# Reshaping a minibinder for a clostridial acetyltransferase

The target is a GNAT family acetyltransferase from Clostridia, or possibly one domain of it: MELIKVEIKDADRLAPLVAAFRTQLRSYKGIKSQPNIEAGKEEAIEFLESGFPIYAVEDNGSFTGYIICRIDEPCLWVEHIFVCEEYRRKGIATMLFKKAEEIAESMGEETVYNYVHPNNENMIQFLRSKGYSVLNMIEIRKPYKDEKLTTTIQVGKETFDY

The starting binder has 70 residues: MPEYKYRYVLPVRDPNATQERLRALAERHAAELRAEGFTATVEDEEESAVVIAQDPDGDLYRFRFPVNFI

Folding the sequences together gives this model.
């Protein structure tokens, strides 16, 4: 397994993984969907041409996982991270996340930053296993007109809808 | 695909953002660009909205507002 920097020429190989990432995000809202490979390719190109670092783990010519980093000086954010289901529990997420941490360290930072959906329990447990135990802040808003949210979370003494 | 001189990705951190809200955000951005002398149009995309703009010198800009989180 080898970590590589993704370039425009690699967009076709990355596209299925970006499509799968989007399908996974929809599932946190209870939406079942089919991957859109063409949209995944266009999104990959958009990030690359916008200057976002993208890395992938390659195994036998196939991409097994990828990370997209957003650099918003001085902070580095994990914008996308995805590992193909059949390659999970093989240290691929660790390789990807370590690369993001290396980039942040080269900028003089001690951490990367993550916006994680509450339903992504696997990512939360992974991050905690890497020492990411700080809840930095929560974002709170009024409901949109006719919005129906069916899940709740407790923070301190308060319950929030999500 | 047109050749853009500048591309920007401006993530929306609201997992529950509707397409209408994403479009409204993009329309506000387009209005700000028009006030600065750009032409600008808004297009819908999956879980995102896009502003396609051109400055007075003819340079093309693309601003994408995707819903992003992990």

The target site includes an acidic helix (Glu43, Glu46, Glu49) beside the aromatic Phe47 and Phe52, a basic helix (Arg22, Arg26), and charged strand residues (Arg70, Glu79). The binder meets these with strands and loops, while its last residue rests against target Val78, Ile81, Val116 and Met123.

Every structure and outcome here is a computed prediction, with nothing measured. Mutations always refer to the binder, and each mutant is built on and compared with the best design so far.

## 1. R7Y, P11R, E46Y

Binder Arg7 pairs with target Glu46 and Glu49, Pro11 touches target Arg70 and Glu79, and the binder's own Glu46 pairs with target Arg26. What happens when all three change?

The mutant ranks far worse and is dropped. The tyrosines find other contacts but cannot keep the salt bridges. Arg11 reaches target Asp72, yet brings positive charge near target Arg70. Poorer charge matching probably contributes.

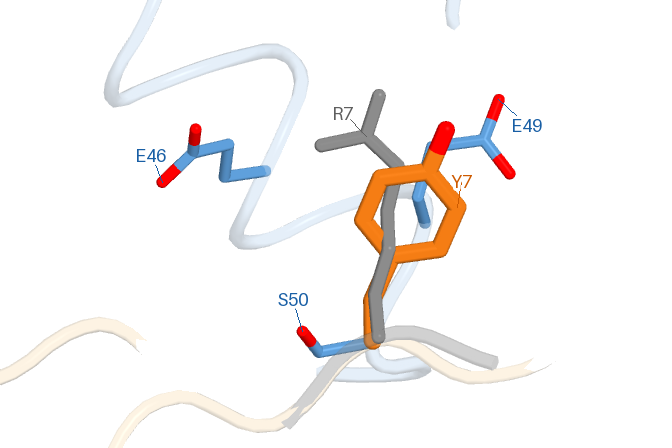
R7Y, with the old side chain gray, the new one orange, and target Glu46, Glu49 and Ser50 blue. The close-ups each come from a single predicted structure, whose polar contacts are dashed; only those that persist from model to model count as bonds in the text.

## 2. V9W, R13V, P15Q

Binder Val9 lies against target Phe47 and Phe52, Arg13 pairs with target Glu79, and Pro15 meets target His117. How do tryptophan, valine and glutamine fare in their places?

The calculation strongly disfavors them. It cannot place the binder reliably, so crowding by tryptophan or a lost salt bridge remains conjecture.

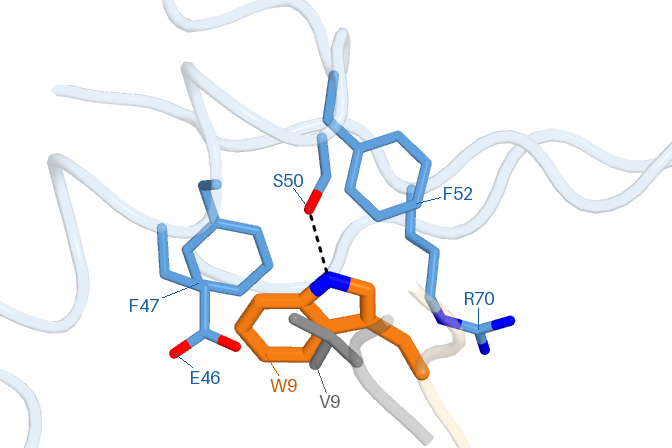
V9W with target Phe47, Phe52 and Arg70.

## 3. Y8F, R13M, D14S

Binder Tyr8 grazes target Ser50, while Arg13 and Asp14 form salt bridges to target Glu79 and Arg141. What follows from removing the ring hydroxyl and both charges?

Binding is predicted to weaken greatly. No dependable pose emerges, leaving the missing charges a plausible but unproven cause.

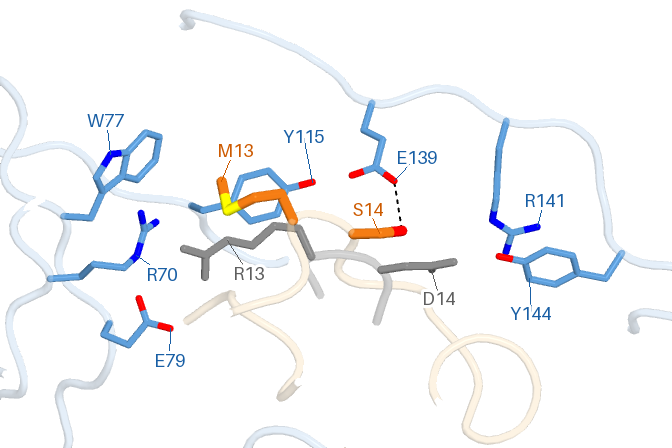
R13M and D14S with target Glu79, Tyr115, Arg141 and Tyr144.

## 4. P15H, E47F, I70L

Binder Pro15 touches target His117, Glu47 pairs with target Arg26, and Ile70 nestles by target Ile81 and Val116. What do two aromatic residues and a leucine do here?

They rank far worse. The binder's placement is too uncertain for contacts to explain why, and leucine cannot be blamed separately.

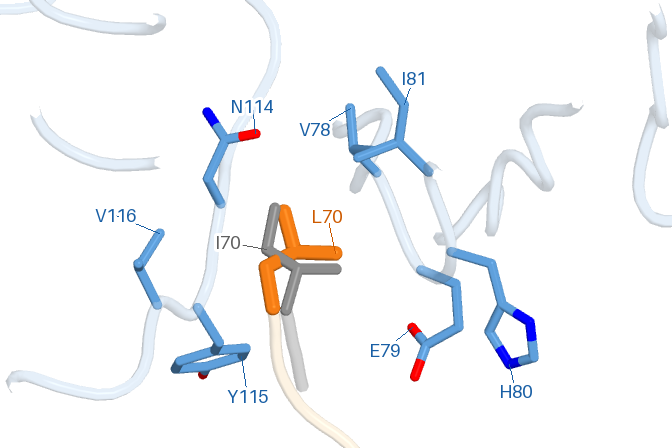
I70L with target Val78, Ile81 and Val116.

## 5. N16D

Binder Asn16, in a loop, only brushes the target around Arg141 and Glu147. What does a negative charge do there?

It is predicted to be deleterious, so the starting design stays. Asp16 gains a salt bridge to target Arg141 but also sits near target Glu147, whose repulsion may outweigh the gain.

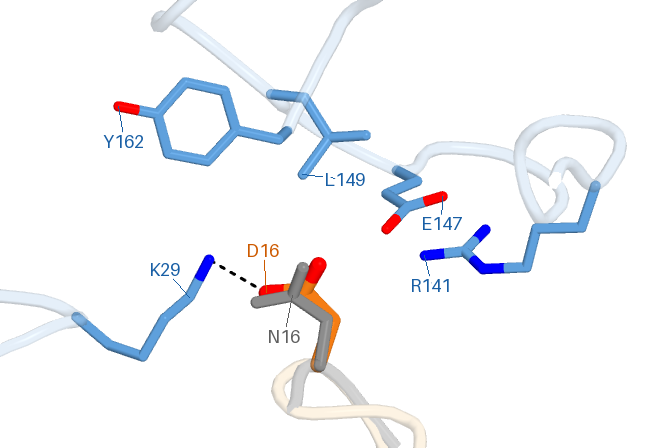
N16D with target Lys29, Arg141 and Glu147.

## 6. V9I

Val9, on the binder's first strand, contacts target Glu46, Phe47 and Phe52. Does one more carbon matter?

The mutant ranks better, and V9I is carried forward. Ile9 keeps the same neighbors and the backbone hydrogen bond to target Arg70. It probably fills the space more fully while retaining the beta-branched shape that suits a strand.

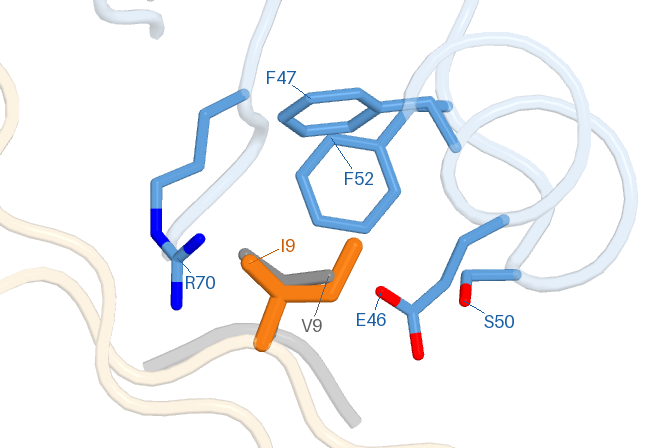
V9I with target Glu46, Phe47 and Phe52.

## 7. R21Q, E47D, N68Y

Binder Arg21 hydrogen-bonds to target Tyr144, Glu47 pairs with target Arg26, and Asn68 bonds to target Arg22 and Glu79. What if the first two shorten and the third grows?

The combination is strongly disfavored by the calculation, which finds no trustworthy pose. Tyrosine may fit poorly in Asn68's polar niche, but its effect is not isolated.

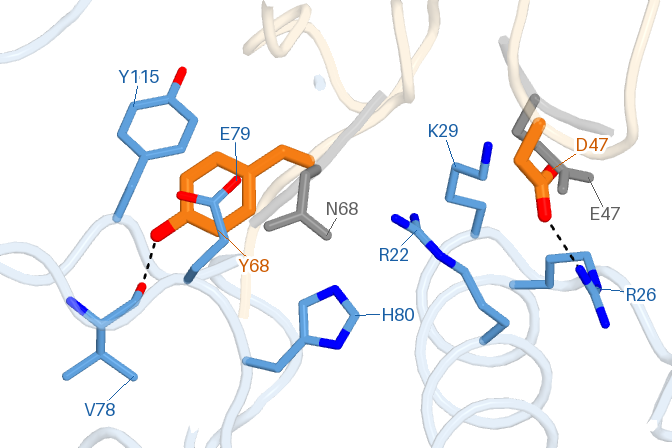
N68Y and E47D with target Arg22, Arg26 and Glu79.

## 8. P11S

Binder Pro11 rests against target Arg70. How does a small hydroxyl-bearing residue compare?

The mutation is predicted to be neutral and is not kept. Ser11 hydrogen-bonds to target Arg70 and Glu79, but losses elsewhere, including binder Arg21's bond to target Tyr144, may offset this.

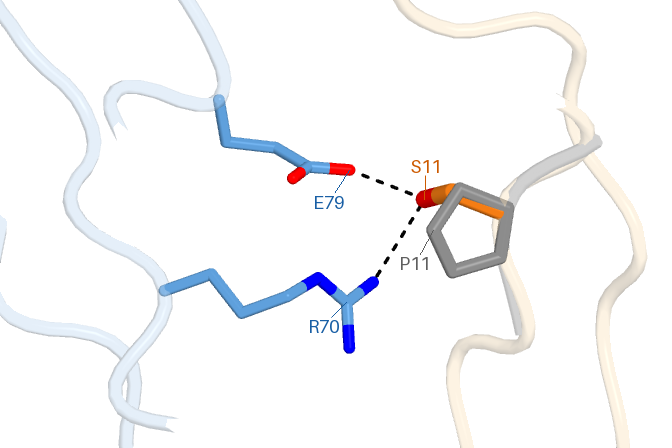
P11S with target Arg70 and Glu79.

## 9. Y8T, A24E, P66R

Binder Tyr8 and Ala24 have no consistent target contact, and Pro66, on the fourth strand, just reaches target Arg22. What comes of changing them?

The calculation favors this mutant, and all three mutations are kept. Arg66 forms a salt bridge with target Glu43 despite lying beside target Arg22. Thr8 skims target Ser50 and Phe52, while binder Glu24 stays off the interface. The bridge is a plausible contributor, but the credit cannot be divided.

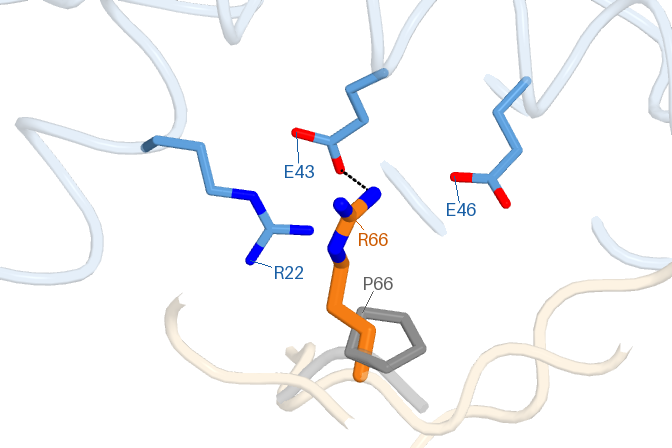
P66R with target Arg22, Glu43 and Glu46.

## 10. P11S, R21H, V67P

Binder Pro11 touches target Arg70, Arg21 leans on target Tyr144, and Val67's backbone bonds to target Arg22. How does serine fare alongside histidine and proline?

Together they are predicted to strengthen binding, giving a new best design so far. Ser11 hydrogen-bonds to target Arg70 and Glu79, His21 bonds to target Tyr144, and Pro67 preserves the backbone bond, perhaps with added rigidity. Since P11S alone is neutral in the earlier design, the other changes probably matter.

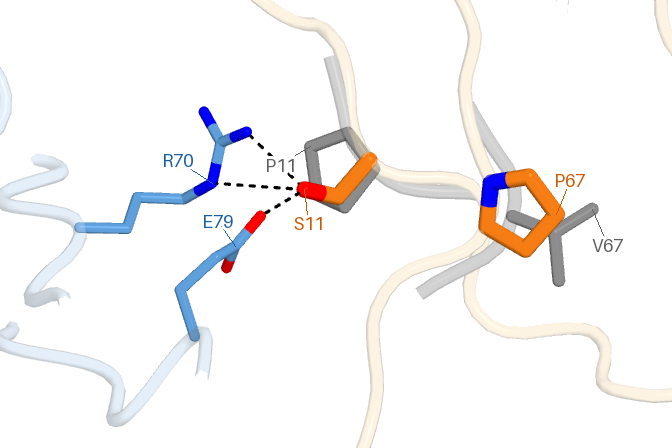
P11S and V67P with target Arg70 and Glu79.

## 11. E47Y

Binder Glu47 forms a salt bridge from its loop to target Arg26. What does an aromatic ring offer instead?

The mutant ranks worse. Tyr47 finds no lasting contact, and binder Glu46 also loses its bridge to target Arg26, suggesting that Glu47 helps hold the loop in place.

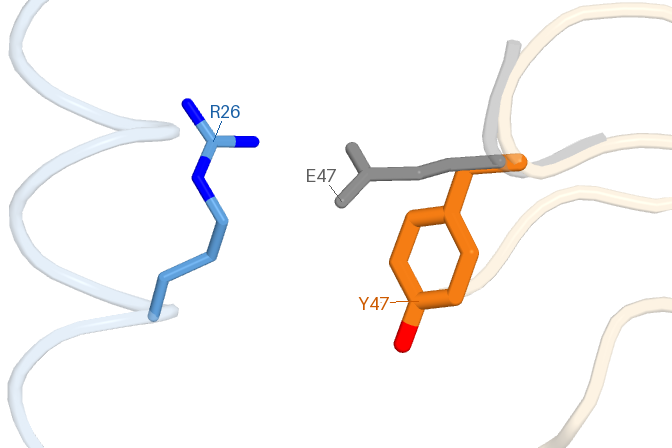
E47Y with target Arg26.

## 12. R66W

Binder Arg66 pairs with target Glu43 and lies along target Arg22. What happens when bulk replaces charge?

The ranking is about the same, and arginine stays. Trp66 spreads over target Arg22, Glu43 and Glu46. Broader packing and relief from repulsion may compensate for the lost bridge.

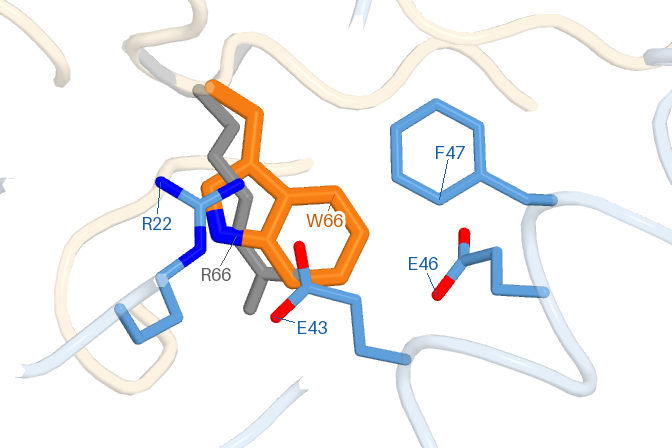
R66W with target Arg22, Glu43 and Glu46.

## 13. I9Y, R13M, P15T

Binder Ile9 sits against target Phe47 and Phe52, Arg13 pairs with target Glu79, and Pro15 meets target His117. How do tyrosine, methionine and threonine compare?

They are predicted to be strongly deleterious. Tyr9 hydrogen-bonds to target Glu43 but loses the backbone bond to target Arg70. Met13 and Thr15 retain their packing, but the salt bridge disappears. A displaced strand and the lost charge could both contribute.

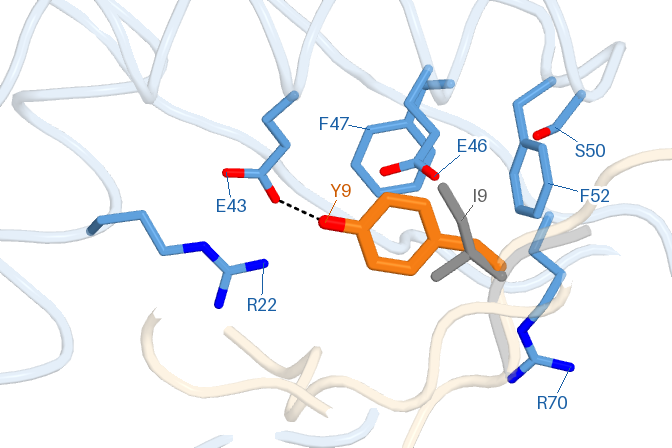
I9Y with target Glu43, Phe47, Phe52 and Arg70.

## 14. T8L

Binder Thr8 lightly contacts target Ser50 and Phe52. What does a more hydrophobic residue achieve?

It ranks far worse. Leu8 settles against target Phe52, while binder Ile9 loses that contact and Arg7 leaves target Ser50. Leucine may shift the strand. Size alone is an unlikely explanation, since earlier designs accommodate tyrosine here.

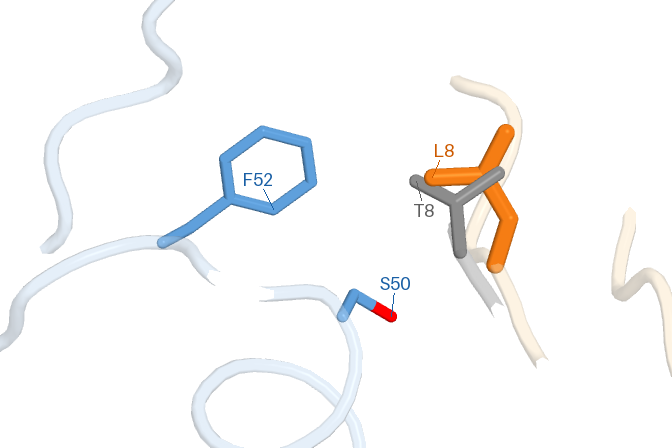
T8L with target Ser50 and Phe52.

## 15. I9F, H21Q, I70Q

Binder Ile9 meets the target's aromatic patch, His21 bonds to target Tyr144, and Ile70 occupies a largely hydrophobic pocket. What do phenylalanine and two glutamines bring?

Predicted binding weakens greatly. Phe9 loses the backbone bond to target Arg70, and Gln21 the hydrogen bond to target Tyr144. Gln70 keeps its backbone bonds and adds a bond to target Val78, but packs less extensively. Burying its polar amide may add to the cost.

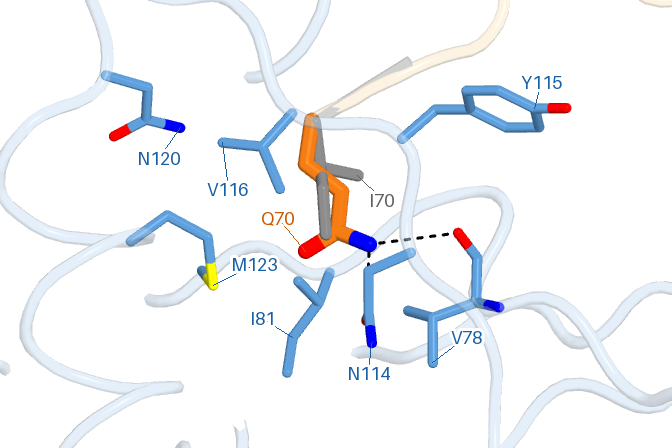
I70Q with target Val78, Ile81, Val116 and Met123.

## 16. L10E, E47Q, F69Y

Binder Leu10 grazes target Arg70, Glu47 pairs with target Arg26, and Phe69 contacts target Leu25, Tyr115 and His117. What if a negative charge moves and the ring gains a hydroxyl?

The mutant is disfavored by the calculation. Glu10 and Tyr69 keep their predecessors' contacts, but binder positions 46 and 47 both lose their bridges to target Arg26. The resemblance to E47Y makes E47Q the likeliest cause.

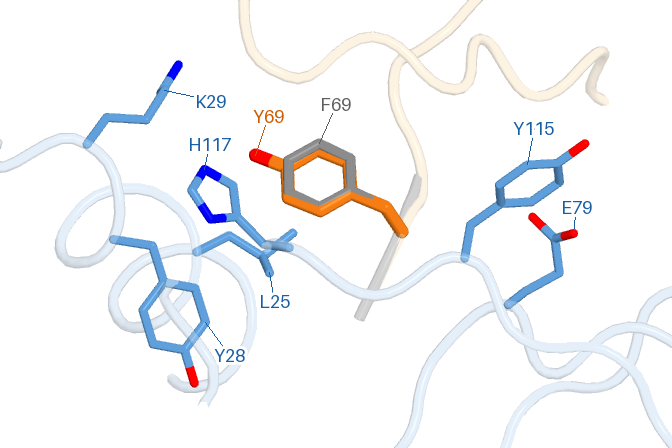
F69Y with target Leu25, Tyr115 and His117.

## 17. R7N, S11G, E46A

Binder Arg7 pairs with target Glu46 and Glu49, Ser11 bonds to target Arg70 and Glu79, and binder Glu46 pairs with target Arg26. What does trimming all three do?

The mutant ranks far worse. Asn7 hydrogen-bonds to target Ser50, but Gly11 and Ala46 make little contact. The lost polar interactions probably explain the decline.

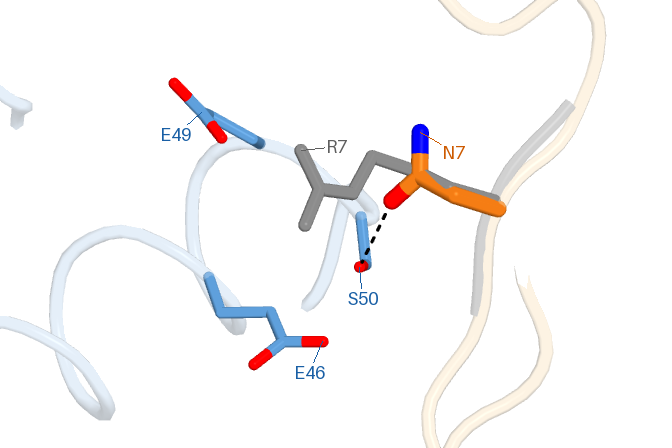
R7N with target Glu46, Glu49 and Ser50.

## What this target wants

The best design overall is mutant 10, which carries Y8T, V9I, P11S, R21H, A24E, P66R and V67P. It ranks far better than the start, and its interface is confidently predicted.

Its sequence is: MPEYKYRTILSVRDPNATQEHLRELAERHAAELRAEGFTATVEDEEESAVVIAQDPDGDLYRFRFRPNFI

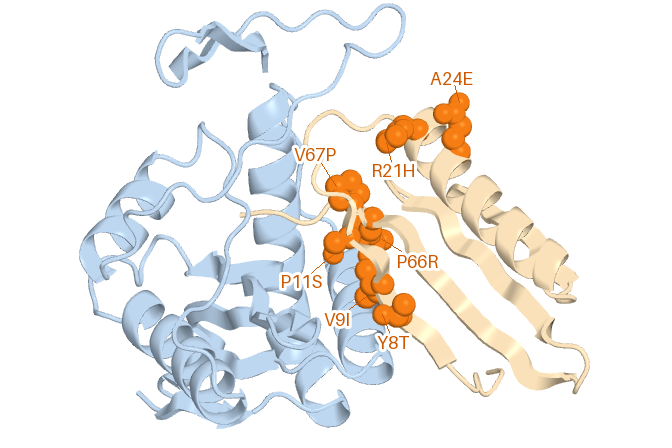
The final complex, with the target pale blue, the binder pale orange and side chains that differ from the start as orange spheres.

The predictions favor a close hydrophobic fit. Isoleucine at binder position 9, against target Phe47 and Phe52, is the one gain isolated by a single mutation. Binder Phe69 and Ile70 supply further packing, with Ile70's backbone bonded to target Tyr115 and His117.

They also favor matched charges: binder Arg7, Arg62 and Arg64 along the acidic helix, Arg13 at target Glu79, Asp14 at target Arg141, and glutamates at 46 and 47 facing target Arg26. Binder Ser11, His21 and Asn68 add hydrogen bonds, and position 66 accepts arginine or tryptophan.

Single mutations argue against leucine at binder position 8, aspartate at 16 and tyrosine at 47. Combined mutants suggest, less firmly, avoiding aromatics at 9, uncharged residues at 7, 13 or 46, and replacements for Ile70. The predictions tend to favor a new contact only when the surrounding salt bridges and packing largely survive.